The starting design is an antibody Fv set against the nucleoid protein H-NS from Betaproteobacteria. Every structure and binding outcome here comes from prediction, and nothing has been measured.

Target sequence: MDLSKLDFAGLQNLKADVEAEMKRREQEERTKAKKQIMELARTYGLNLEEVLTKVSAGSARKSAEAKFRHPSRPDITWSGRGRKPAWVQEHLDGGGALQDLAI

Starting design: VH: QVQLVQSGAEVKKPGASVKVSCKASGYTLTKQAKHWVRQAPGQGLEWMGRIGLEAYQLKYAPRLQDRVTMTRDTSTSTVYMELSSLRSEDTAVYYCARAETTNRGGGGYWGQGTTVTVSS VL: DVVMTQSPLSLPVTLGQPASISCKSSQSVTFNDGSIFLNWFQQRPGQSPRRLIYEGSSRDSGVPDRFSGSGSGTDFTLKISRVEAEDVGVYYCMQMYYTPLTFGQGTRLEIK

Predicted starting complex, target first:
């Protein structure tokens, strides 16, 4: 990659892409570490539930009725409340109008 | 510099078609969606549509959807806008522009414009 | 389609004086979280348009701080605190809340 061929906006976008890839790899490493922890707990007869009492609860929150839908993943929706999901922001960043996503 | 470079000026007769190209150079411009916007002489700007890498990112202005086709050639980092059944009111400068939404997009990323003249 | 109405359409200004451009939309272009889907563009004579303001009030990189945007809902304003010779051109507002994206008619700024 020849960085001298990028303008400032190009460098900013590359930085964002690199940061996104770093985040993805970090998540993969956390997943591997979690599997290793669970294997150790199982190997030594530990109660997995007790060991992982603070396991992240990515709970399926039932909130207000969905008002927006992901453009390619129909099972992903957003109520329009709270912070915009990453996929909504990505749509807007790509030049799309917010109401394109409305159900 | 990183730029959007458009094809040259065109003169067409009513009823013909025109296909304008917009070639992206640089890493970020290749991947980003592009808008097509036109400007008739002495007039304002009209959004014609948007084309991205994914099919769902393709959107046409309703007034033009029966006559406009936007395509992408990823091997050449080029997007195209084709307008058919040309009329004299289609005489305009046609711009491609990066779908820029970052807070760091200084100076904008618009092509230089392509003048299309439709006359008998 | 959302109609964007600018006023004035022609704006002669003395160098060093302030300028103010109004943009009104036929429907709200502000989301319920306060996000504003309104951009401002400048087109200097003979040039392609350039984005000045995004999200109603945020300046793009490299845009002088004499440019400011304000407003919400349906009423928006672009202000230039001290007009310079390089500011000559046409200014457009644009909404990106609804498709099709729509521009105002433009305001032509001239030095008198």

Binder residues carry H: for the heavy chain or L: for the light chain, and residues without a prefix belong to the target. Numbering runs sequentially along each chain.

In CDR-L1, L:Phe31 and L:Phe37 cover a largely hydrophobic surface around Leu98, while L:Asp33 and L:Ser35 engage Lys84. In CDR-L3, L:Tyr97 pairs its backbone with those of Leu98 and Gln99. The heavy chain lies along Leu92, Gly94 and Gly95 and forms a salt bridge to Asp100, with H:Tyr56 resting against Pro71 and Ser72, and H:Tyr27 against Leu14.

## Trial 1: L:M96L/Y98F

In CDR-L3, L:Met96 grazes Leu92, Gly96, Ala97 and Leu98, and L:Tyr98 leans on Gln99. Does L:M96L/Y98F reduce how well the binder holds the target?

No, the predicted hold is about the same, so the starting design remains the baseline, the best so far. L:Leu96 no longer reaches Leu92, while L:Phe98 still meets Gln99, suggesting that the tyrosine hydroxyl adds little.

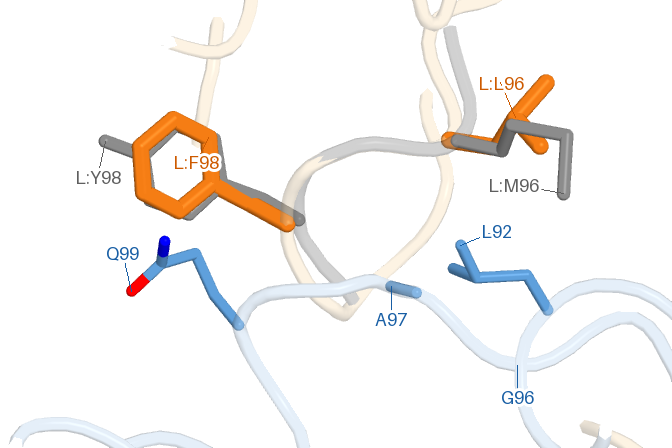
L:M96L/Y98F with old side chains in gray, new ones in orange, and target Leu92, Gly96, Ala97 and Gln99 in blue. In every panel, a dashed line is a polar contact in that particular model; some don't hold up in repeat predictions, and the text doesn't count them.

## Trial 2: H:A99L

H:Ala99 in CDR-H3 sits against Gly94. Is binding preserved, improved or reduced following H:A99L?

Predicted binding improves, and the mutation joins the baseline. The leucine only brushes Gly95, but the pose shifts. H:Ala33, H:His35 and L:Asn32 gain hydrogen bonds to the backbones of Gly94, Gly95 and Gly80 respectively, while H:Arg50 leaves Gly95 and H:His35 loses its packing there. The benefit probably comes from this reseating.

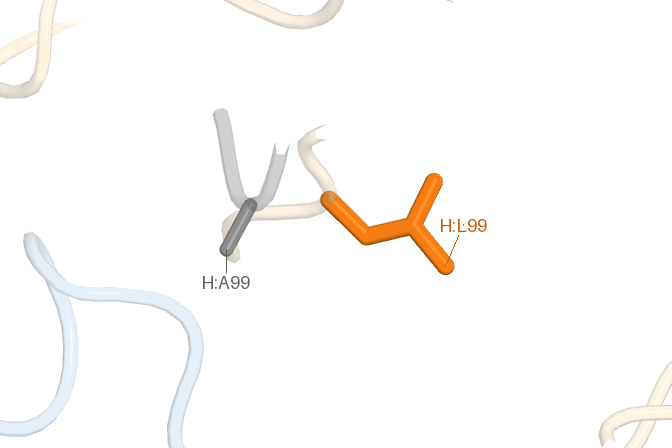
H:A99L, with the old binder laid onto the new pose.

## Trial 3: L:N32H/F37R

In CDR-L1, L:Asn32 hydrogen-bonds to the Gly80 backbone, and L:Phe37 covers Leu92 and Leu98. Would you expect L:N32H/F37R to destabilise the complex?

Yes, it is predicted to be far less stable, and the pair is dropped. No reliable pose emerges. Placing a charge against two leucines is a plausible cause, although the histidine may contribute.

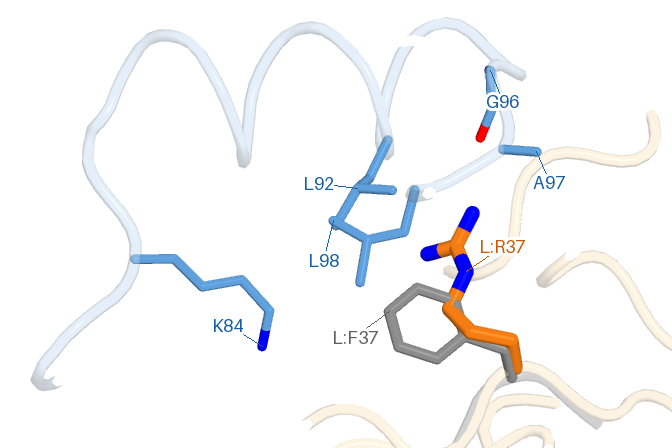
L:F37R laid onto the earlier pose, near Lys84, Leu92 and Leu98.

## Trial 4: L:T99S

L:Thr99 in CDR-L3 hydrogen-bonds to Asp100. Would L:T99S be a gain or a loss for binding?

A predicted gain, and it is carried forward. Serine keeps the bond. H:Ala33 trades its Gly94 hydrogen bond for packing, H:His35 moves its bond to Gly94 while resting on Gly95, and L:Asn32 releases Gly80. Removing the methyl group may let the interface settle more comfortably, though these exchanges give no clear explanation.

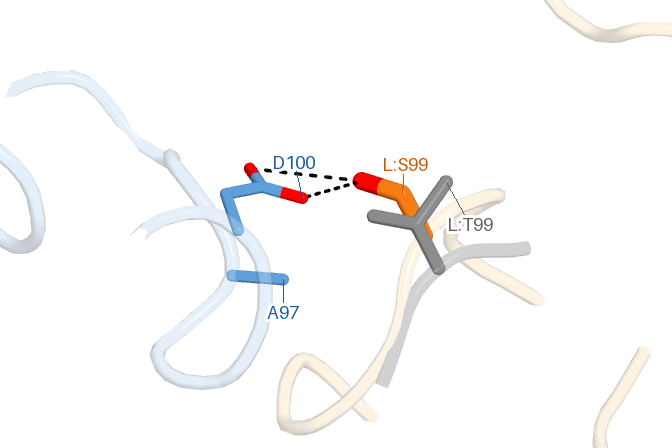
L:T99S beside Ala97 and Asp100.

## Trial 5: H:T101S

H:Thr101 in CDR-H3 lies against Leu92, and their backbones share a hydrogen bond. Would H:T101S compromise the binder's hold?

Unlikely; the modelled hold stays about level, and the baseline keeps threonine. Serine only skims Leu92, and the heavy chain rearranges around Gly94 and Gly95, losing some contact. Threonine's close fit here appears dispensable.

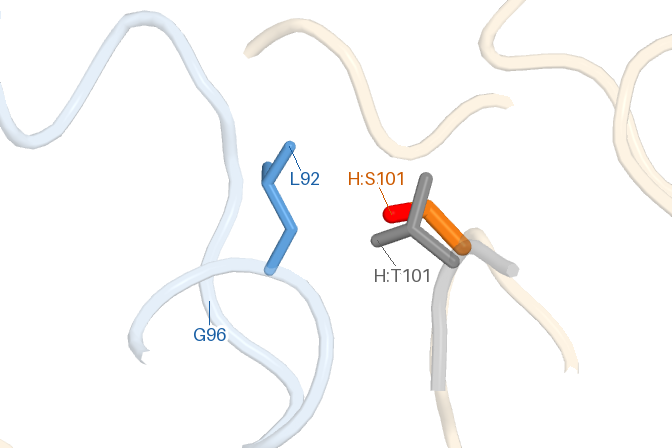
H:T101S with Leu92 and Gly96.

## Trial 6: H:H35N/L:S99R

H:His35 in CDR-H1 bonds to the Gly94 backbone and touches Gly95, while L:Ser99 bonds to Asp100. Does H:H35N/L:S99R loosen the binder's grip?

Yes, the predicted grip is far weaker, and neither mutation is kept. The binder has no dependable placement. Arginine could complement Asp100 in charge but may be too long for this site, and asparagine may not reach as histidine does. Either could be responsible.

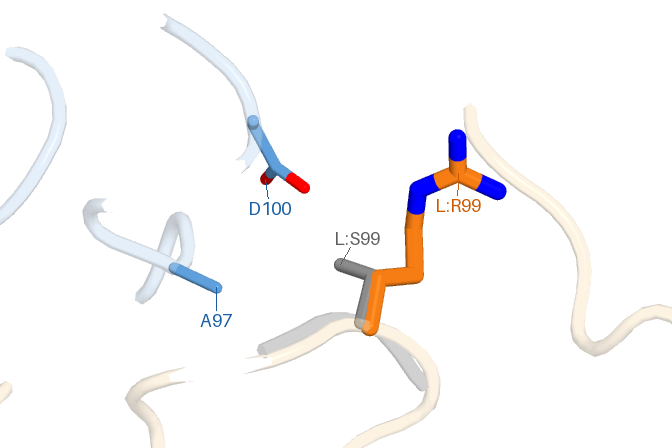
L:S99R laid onto the earlier pose, with Ala97 and Asp100.

## Trial 7: H:R50A

H:Arg50 in CDR-H2 forms a salt bridge with Asp100. Is binding preserved, improved or reduced after H:R50A?

Computed binding is reduced, so arginine stays. Alanine makes no lasting contact, and L:Ser99 also loses its bond to Asp100. H:Lys59 comes to rest against that aspartate, but apparently cannot replace the lost polar interactions.

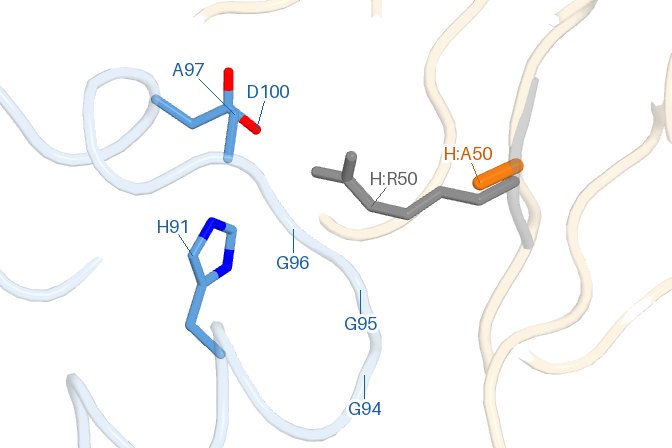
H:R50A with His91, Gly95, Ala97 and Asp100.

## Trial 8: L:F37W

L:Phe37 rests on Leu92 and Leu98. Would you expect L:F37W to destabilise the complex?

Yes, predicted stability falls sharply, and the baseline stands. Tryptophan still meets both leucines, but L:Phe31 loses Trp78, the salt bridge from L:Asp33 to Lys84 breaks, and H:Thr102 loses its hydrogen bond to Asp93. The larger ring seems to fit only at its neighbours' expense.

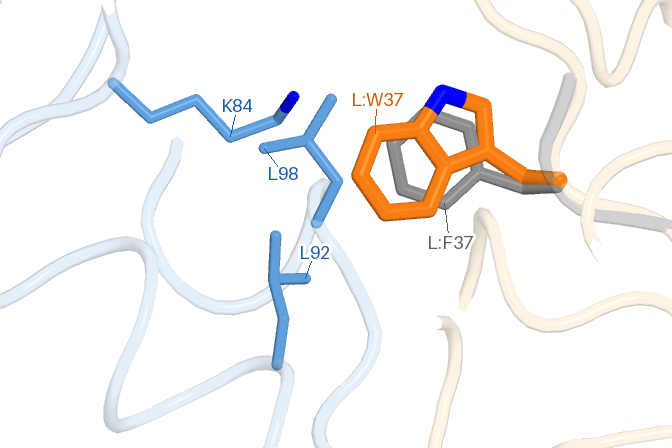
L:F37W near Lys84, Leu92 and Leu98, with the old binder laid onto the new pose.

## Trial 9: H:R104L/L:S99N

H:Arg104 in CDR-H3 lies along Gln89 and Asp93, forming a salt bridge with the latter, and L:Ser99 bonds to Asp100. Would H:R104L/L:S99N be a gain or a loss?

A large loss in predicted binding, so the pair is discarded. No trustworthy pose is found. Leucine cannot form the salt bridge, and asparagine may fit poorly where serine sat, but their effects cannot be separated.

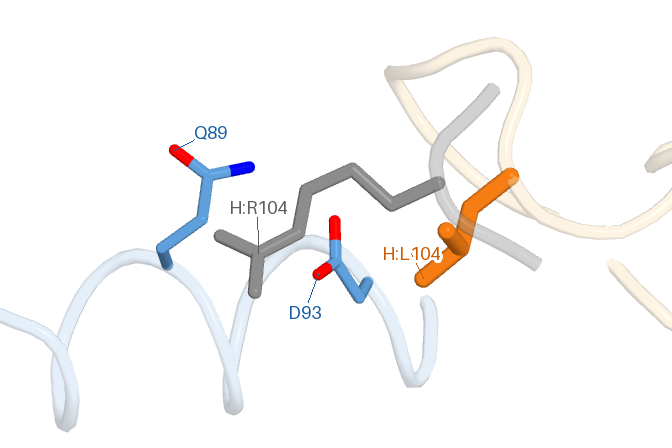
H:R104L with Gln89 and Asp93.

## Trial 10: H:R98K/E100T

In CDR-H3, H:Arg98 has no consistent target contact, while H:Glu100 presses against Asp93, which is also negative. Would H:R98K/E100T compromise the hold?

Unlikely; the hold is predicted to tighten, and both mutations enter the baseline. H:Lys98 also stays off the target, while H:Thr100 hydrogen-bonds to the Leu92 backbone. H:Gln32 and H:Ala33 gain bonds to the backbones of Asp93 and Gly94, as H:His35 gives up its Gly94 bond and Gly95 packing. Relief of charge repulsion is a likely reason, although neither mutation is tested alone.

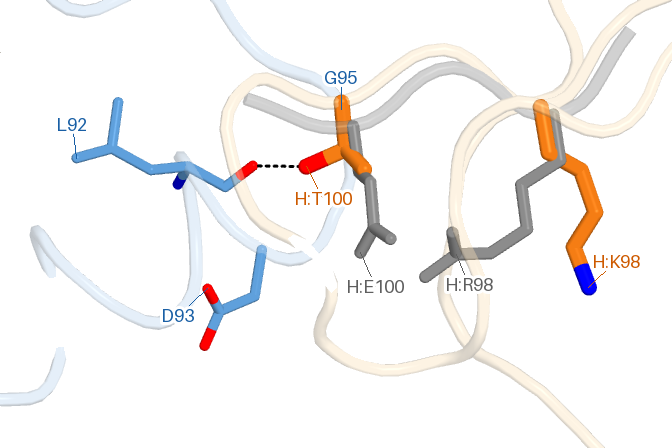
H:R98K/E100T with Leu92, Asp93 and Gly95, the old binder laid onto the new pose.

## Trial 11: L:F31M

L:Phe31 in CDR-L1 nestles among Phe68, Trp78, Gly80 and Leu98. Does L:F31M reduce how well the binder holds on?

Yes, the predicted hold weakens, and phenylalanine is retained. Methionine keeps the other contacts but misses Phe68. L:Asn32 loses its Gly80 bond, present again in this baseline, while L:Met96 gains a backbone bond to Leu98. A flat ring probably fills this aromatic patch better than a flexible chain.

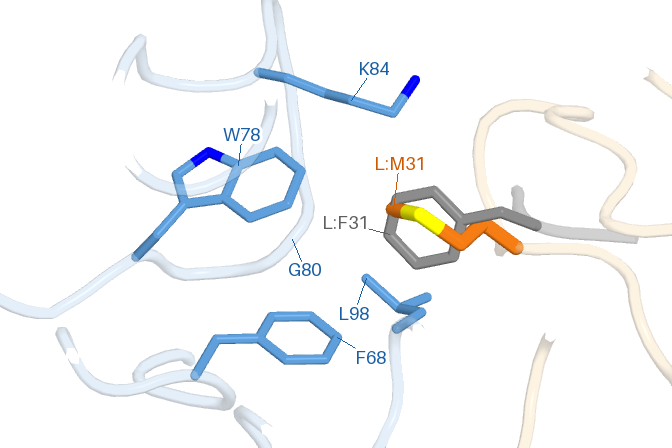
L:F31M among Phe68, Trp78, Gly80 and Leu98.

## Trial 12: H:Q57R/L:Y98E

H:Gln57 in CDR-H2 has only glancing contact with Gly94, and L:Tyr98 leans on Gln99. Is binding preserved, improved or reduced following H:Q57R/L:Y98E?

It is predicted to be reduced, and the baseline is unchanged. H:Arg57 brushes His91, and L:Glu98 still meets Gln99, so the contacts do not explain the decline. Replacing a ring with an acid near Asp100 could be costly, but so could the arginine.

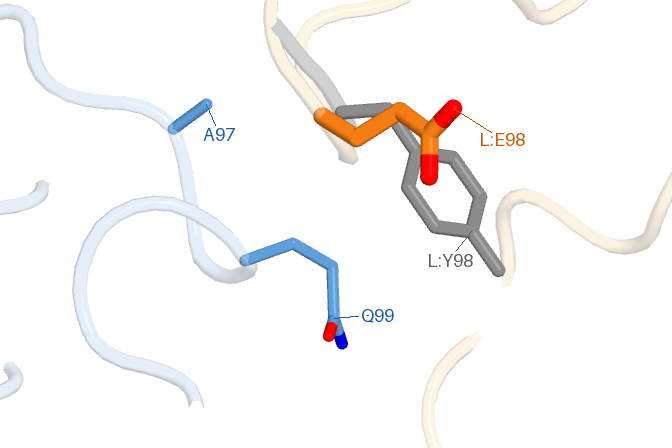
L:Y98E beside Ala97 and Gln99, with the old binder laid onto the new pose.

## Trial 13: L:F37W

L:Phe37 still covers Leu92 and Leu98, now in a baseline that includes H:R98K/E100T. Would you expect L:F37W to destabilise this complex?

Yes, the modelled complex is much less stable, and the mutation is dropped. Tryptophan keeps both leucines, but H:Gln32 loses Asp93 and Gly94, and H:Ala33 loses its backbone bond. New contacts from H:Ala33 and H:His35 apparently fail to compensate. The extra bulk again seems to disturb the wider interface.

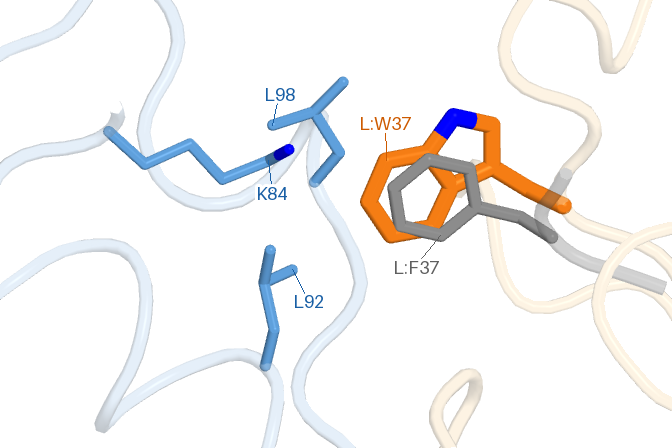
L:F37W with Lys84, Leu92 and Leu98.

## Trial 14: H:T102N

H:Thr102 in CDR-H3 hydrogen-bonds to Asp93. Would H:T102N be a gain or a loss for binding?

Neither one, by prediction, so threonine remains. Asparagine also bonds to Asp93, suggesting that either compact, neutral donor can serve.

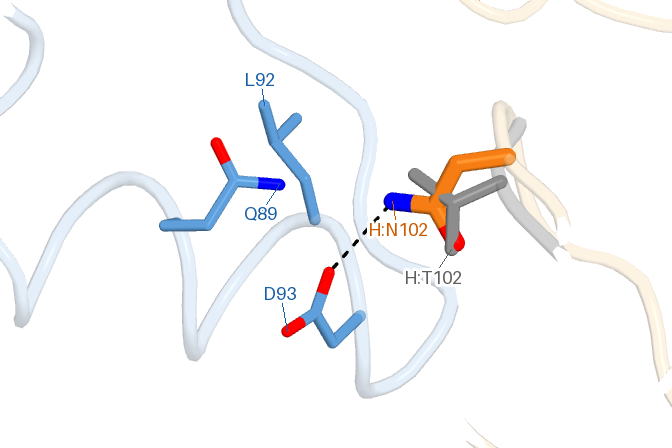
H:T102N near Gln89, Leu92 and Asp93.

## Trial 15: L:F37Y

The ring of L:Phe37 lies across Leu92 and Leu98. Would L:F37Y compromise the binder's hold?

Unlikely; the computed hold is much the same, and the baseline keeps phenylalanine. Tyrosine preserves the leucine contacts and adds a hydrogen bond to Lys84. The shared ring shape probably explains the tolerance, while the new bond may only repay the cost of taking its partners out of water.

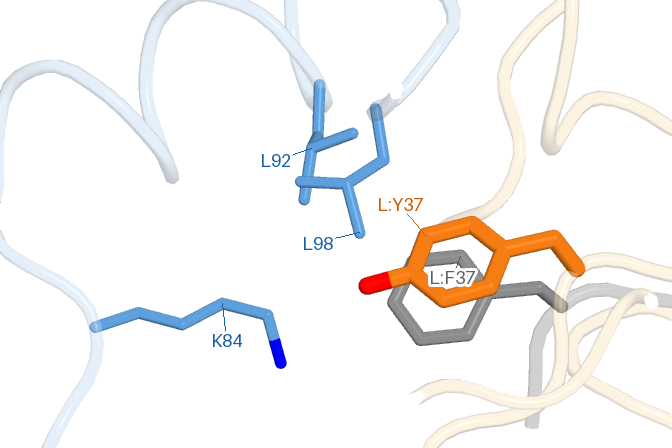
L:F37Y beside Lys84, Leu92 and Leu98.

## Trial 16: H:T102K

H:Thr102 donates a hydrogen bond to the negatively charged Asp93. Does H:T102K weaken the hold on the target?

Yes, the expected hold is reduced, and lysine is not kept. It lies against Gln89 instead of pairing with Asp93. H:Gln32 loses Asp93 and Gly94, and H:Ala33 its Gly94 bond, although H:His35 gains packing against Gly95. Lysine may be too long to use its favorable charge here.

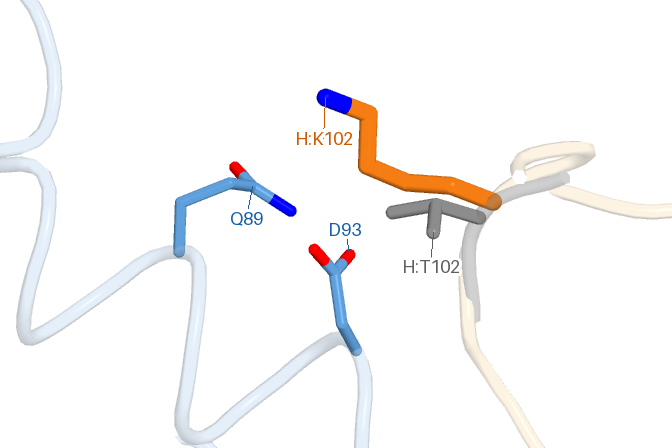
H:T102K with Gln89 and Asp93, the old binder laid onto the new pose.

## Trial 17: H:A55H/T100D

H:Ala55 in CDR-H2 makes no regular target contact, and H:Thr100 bonds to the Leu92 backbone. Is binding preserved, improved or reduced with H:A55H/T100D?

Predicted binding is reduced, and both are set aside. H:His55 finds no stable partner, while H:Asp100 loses the Leu92 bond and sits against the target's Asp93. The pose shifts, and H:Gln32 and H:Ala33 lose their bonds to the target backbone. Renewed repulsion would fit the earlier glutamate result, though the histidine cannot be excluded.

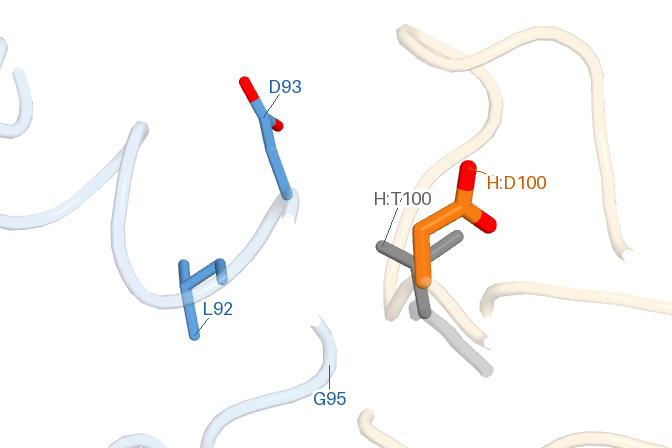
H:T100D near Leu92, Asp93 and Gly95, with the old binder laid onto the new pose.

## Trial 18: H:T100W/L:F37W

H:Thr100 bonds to the backbone of Leu92, and L:Phe37 touches both Leu92 and Leu98. Would you expect H:T100W/L:F37W to destabilise the complex?

Yes, the prediction is far poorer, and the baseline holds. H:Trp100 rests on Asp93 without the Leu92 bond, and L:Trp37 reaches Lys84 as well as the leucines. The pose shifts, again costing the H:Gln32 and H:Ala33 bonds. L:F37W alone is already very damaging, so the share of H:T100W is unknown.

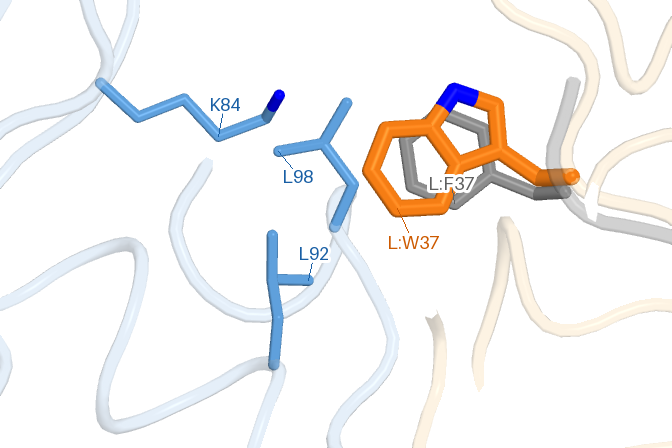
L:F37W with Lys84, Leu92 and Leu98, the old binder laid onto the new pose.

## The design and its target

Which design ranks highest overall? It is the baseline from trial 10, carrying H:R98K/A99L/E100T and L:T99S. Its predicted binding is far better than that of the start, with moderate confidence in the modelled interface.

Final design: VH: QVQLVQSGAEVKKPGASVKVSCKASGYTLTKQAKHWVRQAPGQGLEWMGRIGLEAYQLKYAPRLQDRVTMTRDTSTSTVYMELSSLRSEDTAVYYCAKLTTTNRGGGGYWGQGTTVTVSS VL: DVVMTQSPLSLPVTLGQPASISCKSSQSVTFNDGSIFLNWFQQRPGQSPRRLIYEGSSRDSGVPDRFSGSGSGTDFTLKISRVEAEDVGVYYCMQMYYSPLTFGQGTRLEIK

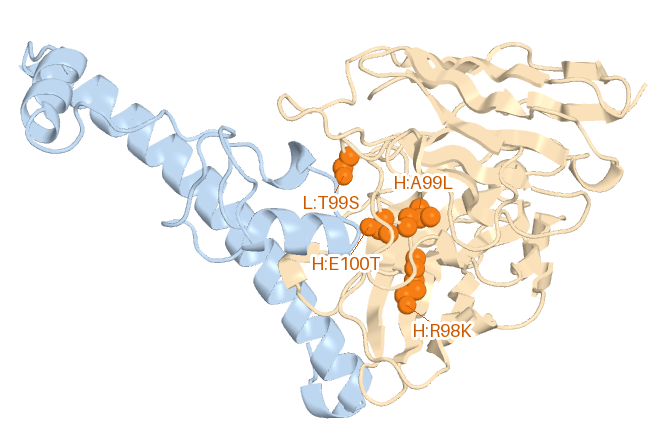
The whole final complex, with the target pale blue, the binder pale orange and side chains that differ from the start as orange spheres.

What does this target want from a binder? On its hydrophobic surface, the predictions favor single aromatic rings: L:Phe31 against Phe68, Trp78 and Leu98, and phenylalanine or tyrosine at L:37 over Leu92 and Leu98.

At its aspartates, they favor an arginine accompanied by a short, neutral hydrogen-bond donor. Asp100 takes H:Arg50 and L:Ser99. Asp93 takes threonine or asparagine at H:102 along with H:Arg104, whose value is tested only in a double mutation. Nearby, leucine is favored over alanine at H:99, and paired mutations point to a small, neutral, polar residue at H:100. The final model also has bonds to the target backbone from H:Gln32, H:Ala33, H:His35 and L:Tyr97, and a salt bridge from L:Asp33 to Lys84, none tested in isolation.

The predictions argue most strongly against tryptophan at L:37, and also against methionine at L:31, lysine at H:102 and removing H:Arg50. With less certainty, since the evidence comes from paired mutations, they disfavor arginine at L:37, larger side chains at L:99, and acids at L:98 or H:100.